The target was the transcriptional regulator MraZ from a Nitrospinota bacterium, or possibly one domain of it, and the binder was an antibody Fv. Every statement about structure or binding here is a computational prediction, not a measurement.

Target sequence: MLFGSYPASIDEKGRVHIPSVLAKQVGDNETVMVADWGQCIAAFPPASFEEMGKRLHEQSRSKEHRERVHRIVSSFYPSTIKGGKLLIPQDLRAKKKLNKTVNVVGMLEHIEIWSHDDWRKKDSERGVRDIRDDLNELGIL

Starting Fv: VH: QVQLKQSDAELVKPGASVKISCKASGYKSYLQPAHWVKQKPEQGLDWIGYIFPALDIAKYNEKFKDKVTLTADKSSSTASMHLNSLTSEDSAVYFCKRQLDDNTYWGQGTTLTVSS VL: DILMTQSHKFMSTSVGDRVSITCKASQDVDYRFAWYQQKPGRSPKVLIYSISYRHTGVPDRFTGSGSGTDFTLTISNVQSEDLTDYFCQQSESLPETFGVGTKLELK

A model of the two together, with the target as the first chain:
Amino acid sequence: MLFGSYPASIDEKGRVHIPSVLAKQVGDNETVMVADWGQCIAAFPPASFEEMGKRLHEQSRSKEHRERVHRIVSSFYPSTIKGGKLLIPQDLRAKKKLNKTVNVVGMLEHIEIWSHDDWRKKDSERGVRDIRDDLNELGIL
Amino acid sequence: QVQLKQSDAELVKPGASVKISCKASGYKSYLQPAHWVKQKPEQGLDWIGYIFPALDIAKYNEKFKDKVTLTADKSSSTASMHLNSLTSEDSAVYFCKRQLDDNTYWGQGTTLTVSS
Amino acid sequence: DILMTQSHKFMSTSVGDRVSITCKASQDVDYRFAWYQQKPGRSPKVLIYSISYRHTGVPDRFTGSGSGTDFTLTISNVQSEDLTDYFCQQSESLPETFGVGTKLELK
Repeated sequence: MLFGSYPASIDEKGRVHIPSVLAKQVGDNETVMVADWGQCIAAFPPASFEEMGKRLHEQSRSKEHRERVHRIVSSFYPSTIKGGKLLIPQDLRAKKKLNKTVNVVGMLEHIEIWSHDDWRKKDSERGVRDIRDDLNELGIL
Repeated sequence: QVQLKQSDAELVKPGASVKISCKASGYKSYLQPAHWVKQKPEQGLDWIGYIFPALDIAKYNEKFKDKVTLTADKSSSTASMHLNSLTSEDSAVYFCKRQLDDNTYWGQGTTLTVSS
Repeated sequence: DILMTQSHKFMSTSVGDRVSITCKASQDVDYRFAWYQQKPGRSPKVLIYSISYRHTGVPDRFTGSGSGTDFTLTISNVQSEDLTDYFCQQSESLPETFGVGTKLELK
């Protein structure tokens, strides 16, 4: 499982240096599926993406479903992790205004890539909440 | 180093069936859709459909749904297009294409000739 | 189906000129729009994707612009190797559709 939040850099070619602790779990030369994820960009390792595909395949077959499937399929960009670096597609870098500094976040089964500014805003909004309370509310503690 | 290699040109008789293959090398192809495109002389390009092996999904242009079946073999990194009940209207060049790392790769094309 | 219309099937130009090839979609295609170049007997080659981004290895003289339904491929300082066919494509809606093409010819 993927954990933690790590400052990282993105170069002028759009490659993000994935922290080694996360990159080792995904695997070098591995293809991941990258998508617009609202306020961030998500990167799904193969196993996580295939699990999403099983859920998608189980849905009913309507005309609306076919259009939805196309929107989903066309929203994912395959990118390869090479030398611990992941290319973020040009379209997504422009849309999320990624430059120089990003935060790479492990989200159990996928990675999120946040612009520095958006991560700071997100982090400041959550600063006082005790994770022990969250775990209690979920019935885990 | 990413390459898409299609099967050789085919000369076939009307009513027959044919399989056109597209083998990917240099990467794991099951995580990308393989798209198929038809091109006839003096006509534009027609999108046939795609197969996405990792999702076990195939989508077809309605005009080809009764003509074409798309399959993929993850172990050999090969996508295949099966055309049935061939007529002279099926004579064309057929291309596969895939995307990786912000690049689009096209196969070299496979010429199908259906001799009436 | 979304109809992709290229208003000129043929355009004449000279080496060194600036030329613009246009494409109109019958519906809004958002950013899912591309330009292709095709030489006789060869596979199509992506020049521009997502309206304005040059594909790897495409010279700077090729630029894409537009939005929604109206798109333009501009070739500055036309070279002799540019005298070939150009197609637009949308991938916003299935079936994906192509323009019929514009052939760029020597004047």

Residues were numbered sequentially along each chain rather than by an antibody scheme; those marked VH or VL belong to the binder, and all others to MraZ. The site spanned a helical face bearing Phe49, Gly53, His70 and Val73, the strand from Tyr77 to Thr80, and a polar edge at Gln90 and Asp91. VH CDR-H2 lay against the helices, CDR-H3 ran along the strand, and VL met the polar edge. Each variant was compared with the template, the best design up to that point.

The VH Leu55Phe variant was predicted to bind about as well as the starting design. Leucine at this CDR-H2 position had rested on Phe49 and Gly53, and phenylalanine also reached Val73. Neither that contact nor new salt bridges elsewhere brought a clear gain, and leucine was retained.

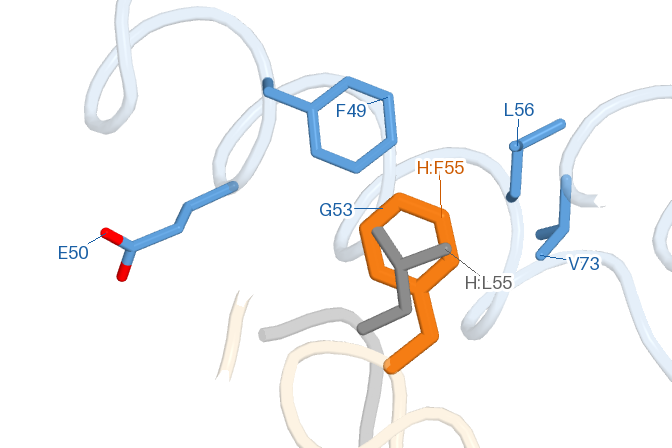
VH Leu55Phe is shown near target Phe49, Gly53 and Val73, with the old side chain in gray, the new one in orange and target residues in blue. Each close-up shows one of several predicted models, with close polar atoms joined by dashes; the text counts only contacts that most of the models share.

When introduced together, VH Leu55Trp and VL Tyr31Lys improved predicted binding, and both entered the template. Tryptophan kept leucine's contacts, added Met52, Leu56, Ile72, Val73 and Phe76, and hydrogen-bonded to the Phe49 backbone. Its broad ring and NH donor appeared well suited to this hydrophobic hollow. In CDR-L1, lysine turned tyrosine's packing against Asp91 into a salt bridge. The gain could not be assigned to either mutation alone.

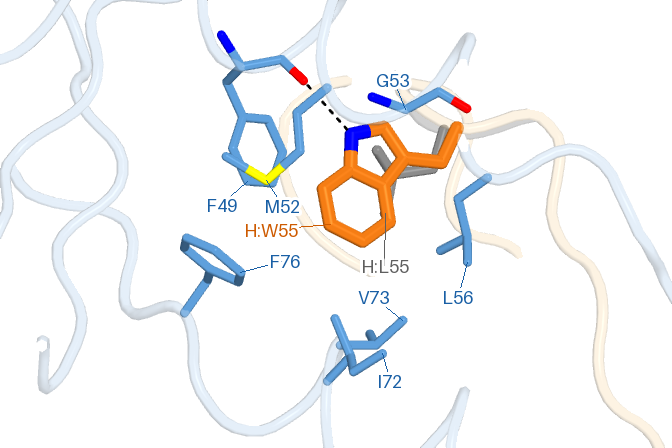
VH Leu55Trp is shown among target Phe49, Met52, Leu56, Ile72, Val73 and Phe76.

With VH Leu100Asp and VL Tyr53Arg, the Fv was predicted to be a far looser partner, and both were discarded. The CDR-H3 leucine had lain against Pro78, and the CDR-L2 tyrosine against Gln90 and Asp91. The variant could not be placed reliably, so its contacts were unknown. A carboxylate beside the nonpolar proline ring may have been costly, although the arginine could also have contributed.

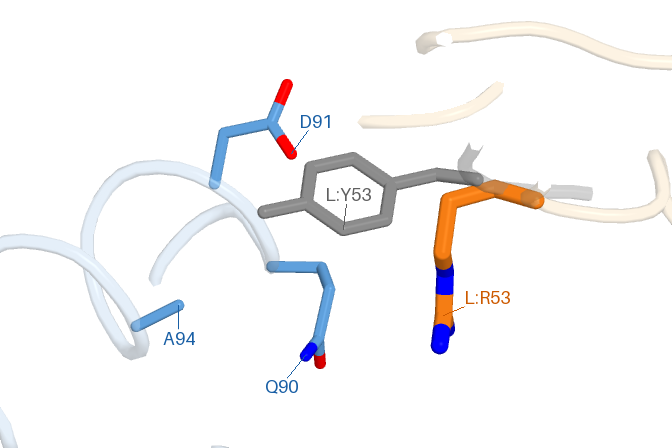
VL Tyr53Arg is shown beside target Gln90, Asp91 and Ala94.

The VH Tyr50Glu variant bound less well in the prediction and was dropped. The CDR-H2 tyrosine had packed against Val73, whereas glutamate hydrogen-bonded to His70. The Fv shifted, parting VH Phe52 from Phe49 and VH Trp55 from Phe76. The new polar bond seemingly could not replace the ring's packing.

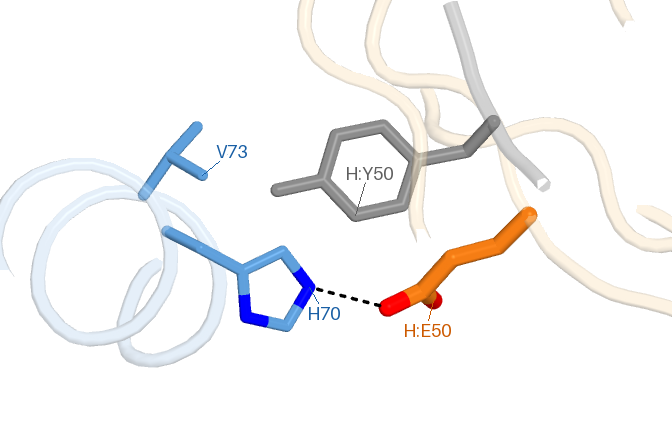
VH Tyr50Glu is shown with target His70 and Val73.

Introducing VH Leu100Val severely impaired predicted binding, so leucine stayed. The shorter valine only grazed Pro78, and neighbouring VH Asp101 lost its hydrogen bond to the Thr80 side chain. New bonds to Ser74, Ser75 and Ser79 did not compensate. Leucine's reach probably helped to seat CDR-H3 on the strand.

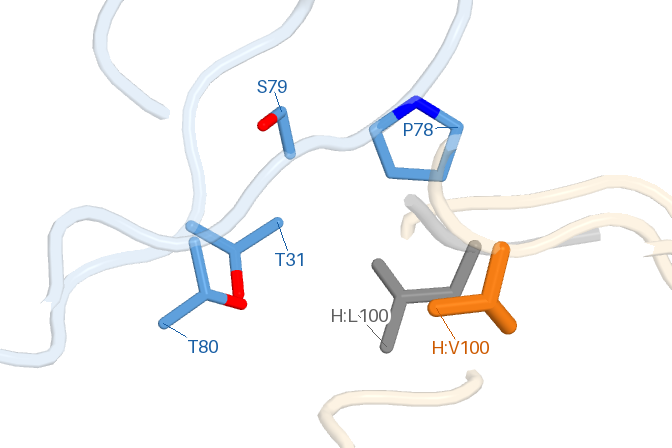
VH Leu100Val is shown near target Pro78, Ser79 and Thr80.

Combining VH Tyr50Met with VH Asp101Gln gave a much looser predicted partner, which was rejected. The tyrosine had covered Val73, while the CDR-H3 aspartate had paired with the Pro78 backbone and bonded to both the backbone and side chain of Thr80. A longer, neutral glutamine might not reproduce that geometry, but no dependable complex emerged and the two effects could not be separated.

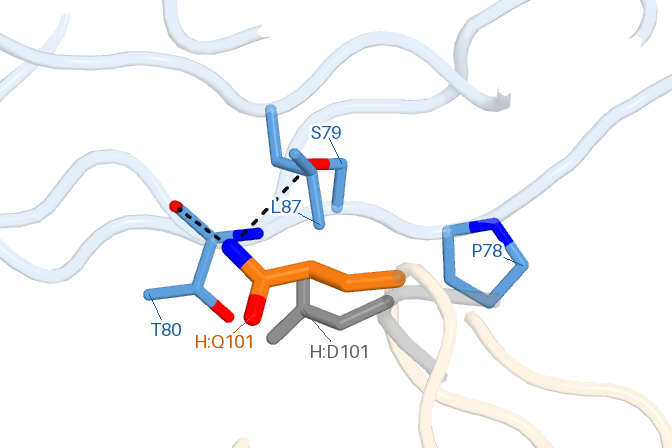
VH Asp101Gln is shown beside target Pro78, Ser79, Thr80 and Leu87.

The variant pairing VH Leu31Tyr with VH Leu100Val was predicted to bind worse and was set aside. In CDR-H1, leucine had touched Thr31 and Pro46; tyrosine contacted Thr31, Met33 and Phe49 and hydrogen-bonded to Glu50, while VH Tyr30 lost its own bond to that glutamate. Valine made no lasting contact, and the backbone pairing of VH Asp101 with Pro78 disappeared. The loss was milder than with valine alone, so tyrosine may have partly offset it.

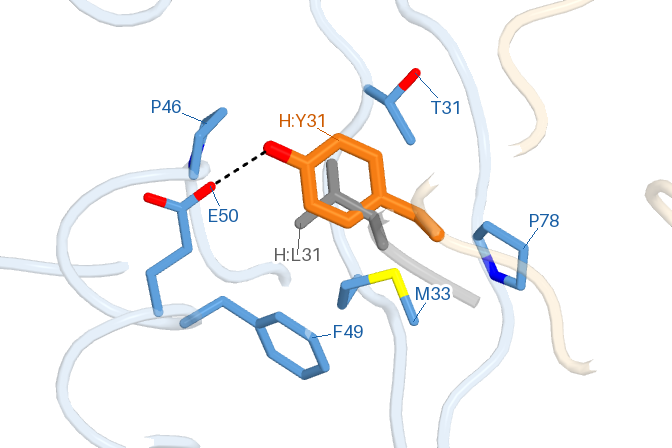
VH Leu31Tyr is shown near target Thr31, Met33, Pro46, Phe49 and Glu50.

When introduced into CDR-H2, VH Ala58Tyr had little effect on predicted binding and was not retained. Neither side chain made persistent contact with MraZ, so the added ring apparently had nothing to engage.

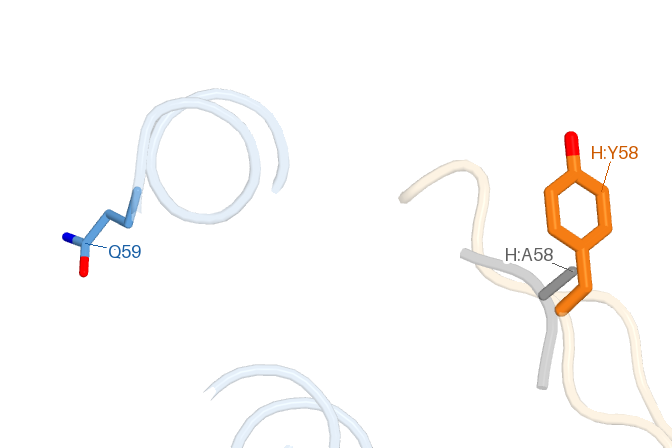
VH Ala58Tyr is shown with target Gln59.

An Fv carrying VH Trp55Val and VL Glu96Tyr was modelled as a looser partner, and the template stood. Valine kept only Phe49 and Gly53, giving up tryptophan's backbone bond and wider packing. In CDR-L3, tyrosine settled against His70, which glutamate had scarcely reached, and CDR-H2 gained contacts with His57. Emptying the hollow was a likely cause of the loss, though it was not tested separately.

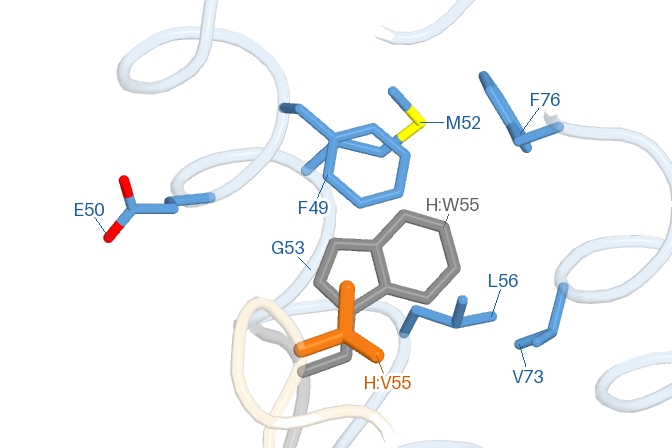
VH Trp55Val is shown among target Phe49, Met52, Gly53, Leu56 and Val73.

The VH Gln99Phe variant was predicted to bind better and became the template. Glutamine at this CDR-H3 position had only brushed Tyr77 and Pro78, whereas phenylalanine packed against both, as might be expected of an aromatic side chain facing two rings. CDR-H2 also adjusted: VH Lys59 formed a salt bridge with Glu67, and VH Trp55 exchanged Phe76 for Val69.

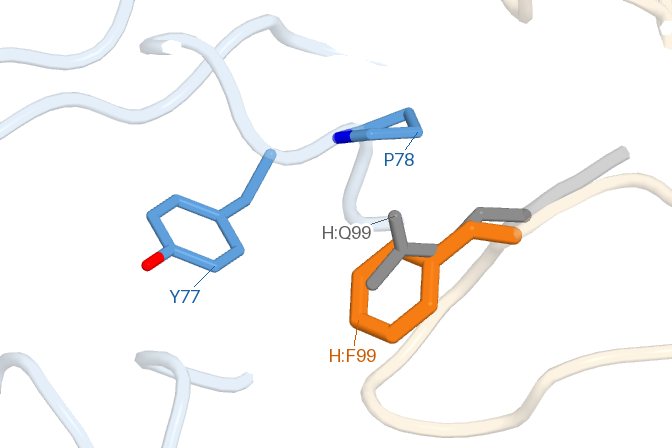
VH Gln99Phe is shown beside target Tyr77 and Pro78.

Introducing VH Tyr30Ser into CDR-H1 left predicted binding about the same, and tyrosine was kept. It had both packed against and hydrogen-bonded to Glu50, which serine hardly touched. Either that interaction was worth little, or a new contact between VH Leu31 and Met33 made up for it.

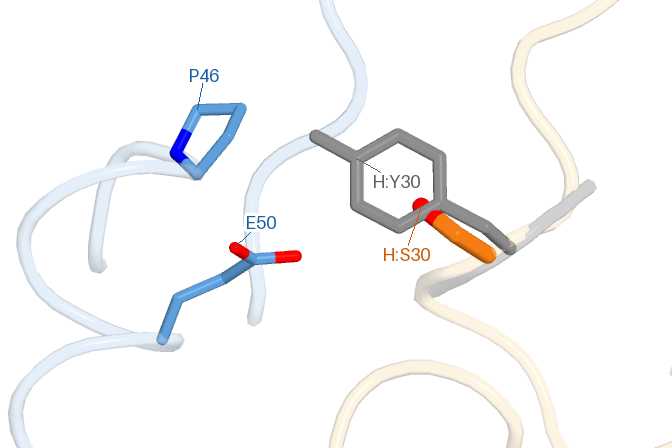
VH Tyr30Ser is shown near target Pro46 and Glu50.

With VH Ile57Leu, the Fv was an essentially unchanged partner in the prediction, so isoleucine remained. Leucine preserved the contact with His70 and added Val69, suggesting that either aliphatic shape suited this part of CDR-H2.

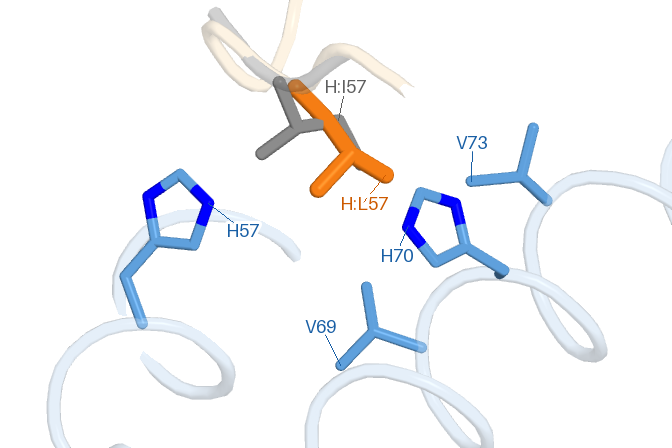
VH Ile57Leu is shown with target Val69, His70 and Val73.

The VH Gln32Thr variant showed improved predicted binding and was carried forward. Both residues at this CDR-H1 position packed against Pro78, so the contacts did not explain the gain. The smaller, less flexible threonine may have been easier to accommodate.

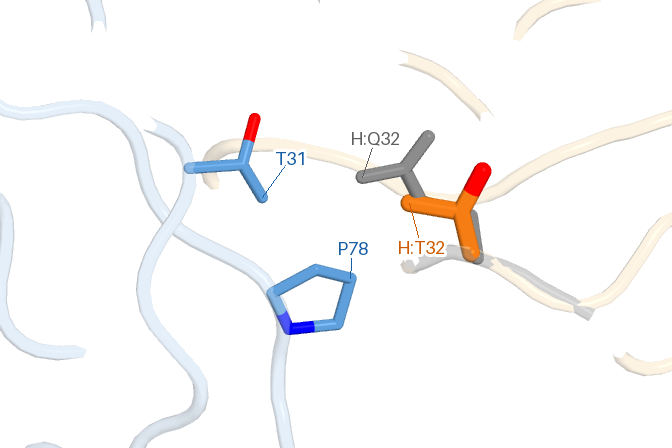
VH Gln32Thr is shown beside target Thr31 and Pro78.

When introduced together, VH Phe52Tyr and VL Tyr53Pro impaired predicted binding, and neither was adopted. Tyrosine retained phenylalanine's packing on Phe49 and Val73, while proline still touched Gln90 but lost the hydrogen bond to it. VH Tyr50 left Val73, and VL Arg32 traded its bond to the Ser74 backbone for a salt bridge with Asp91. Either a hydroxyl in nonpolar surroundings or a proline in CDR-L2 could have been responsible.

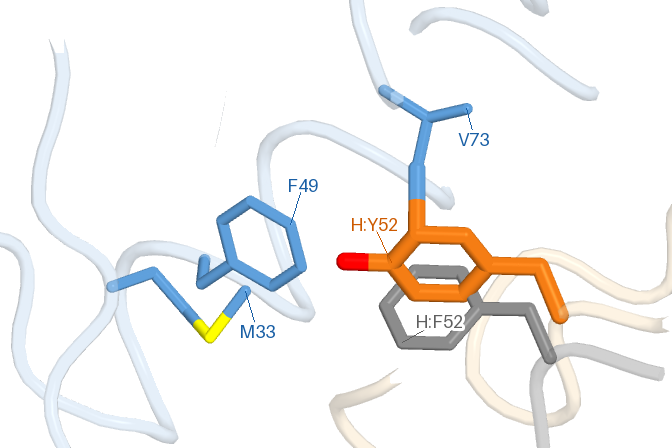
VH Phe52Tyr is shown near target Met33, Phe49 and Val73.

With VH Tyr50Gln, MraZ was predicted to find the Fv a looser partner, and tyrosine was retained. In this template it both packed against Val73 and hydrogen-bonded to His70; glutamine made only marginal contact with the histidine, and VL Arg32 lost its bond to Ser74. As with glutamate, a flexible polar side chain seemed a poor substitute for the ring.

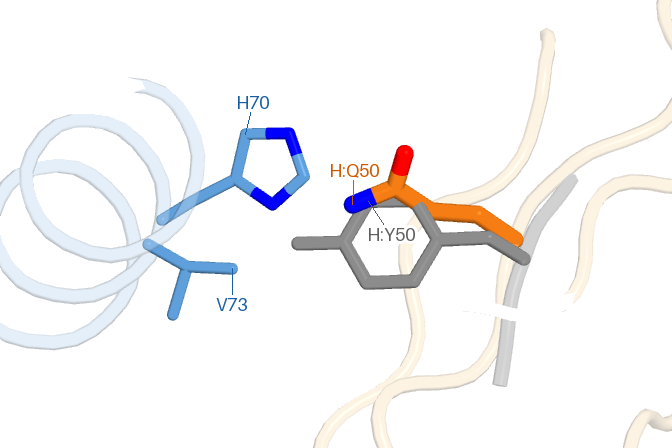
VH Tyr50Gln is shown with target His70 and Val73.

The best design thus carried VH Gln32Thr, Leu55Trp and Gln99Phe, together with VL Tyr31Lys. Its interface was modelled with confidence, and its predicted binding far exceeded that of the starting Fv.

Final Fv: VH: QVQLKQSDAELVKPGASVKISCKASGYKSYLTPAHWVKQKPEQGLDWIGYIFPAWDIAKYNEKFKDKVTLTADKSSSTASMHLNSLTSEDSAVYFCKRFLDDNTYWGQGTTLTVSS VL: DILMTQSHKFMSTSVGDRVSITCKASQDVDKRFAWYQQKPGRSPKVLIYSISYRHTGVPDRFTGSGSGTDFTLTISNVQSEDLTDYFCQQSESLPETFGVGTKLELK

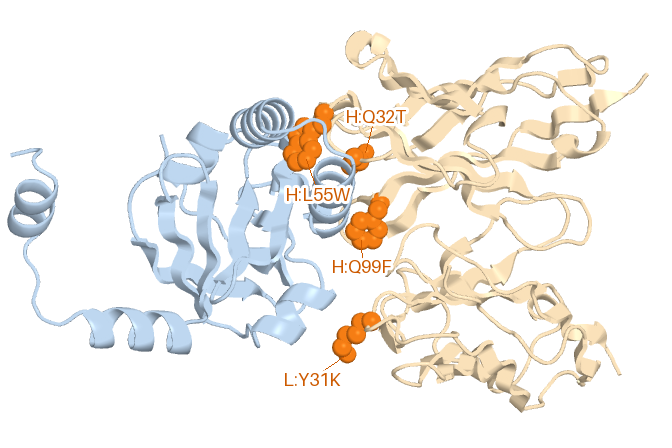
The final complex is shown with MraZ in pale blue, the Fv in pale orange and the mutated side chains as orange spheres.

Overall, the predictions favored a binder that covered two largely nonpolar patches. On the helices, they favored tryptophan at VH 55, filling the hollow and bonding to the Phe49 backbone, supported by VH Phe52 and by VH Tyr50 spanning His70 and Val73. Around Pro78, they favored phenylalanine at VH 99, leucine at VH 100 and a compact threonine at VH 32. Polar contacts completed the model, with VH Asp101 bonded to the strand, VH Lys28 and VH Lys59 paired with Glu30 and Glu67, and VH Asp102 and VL Tyr53 bonded to Gln90. The value of VL Lys31 remained uncertain, since its salt bridge was absent from the final interface, and VH 30, 57 and 58 tolerated the substitutions tried. The clearest changes to avoid were shortening VH Leu100 and replacing VH Tyr50 with a flexible polar residue; paired mutations also argued, less firmly, against shrinking VH Trp55 or altering VH Asp101 or VL Tyr53.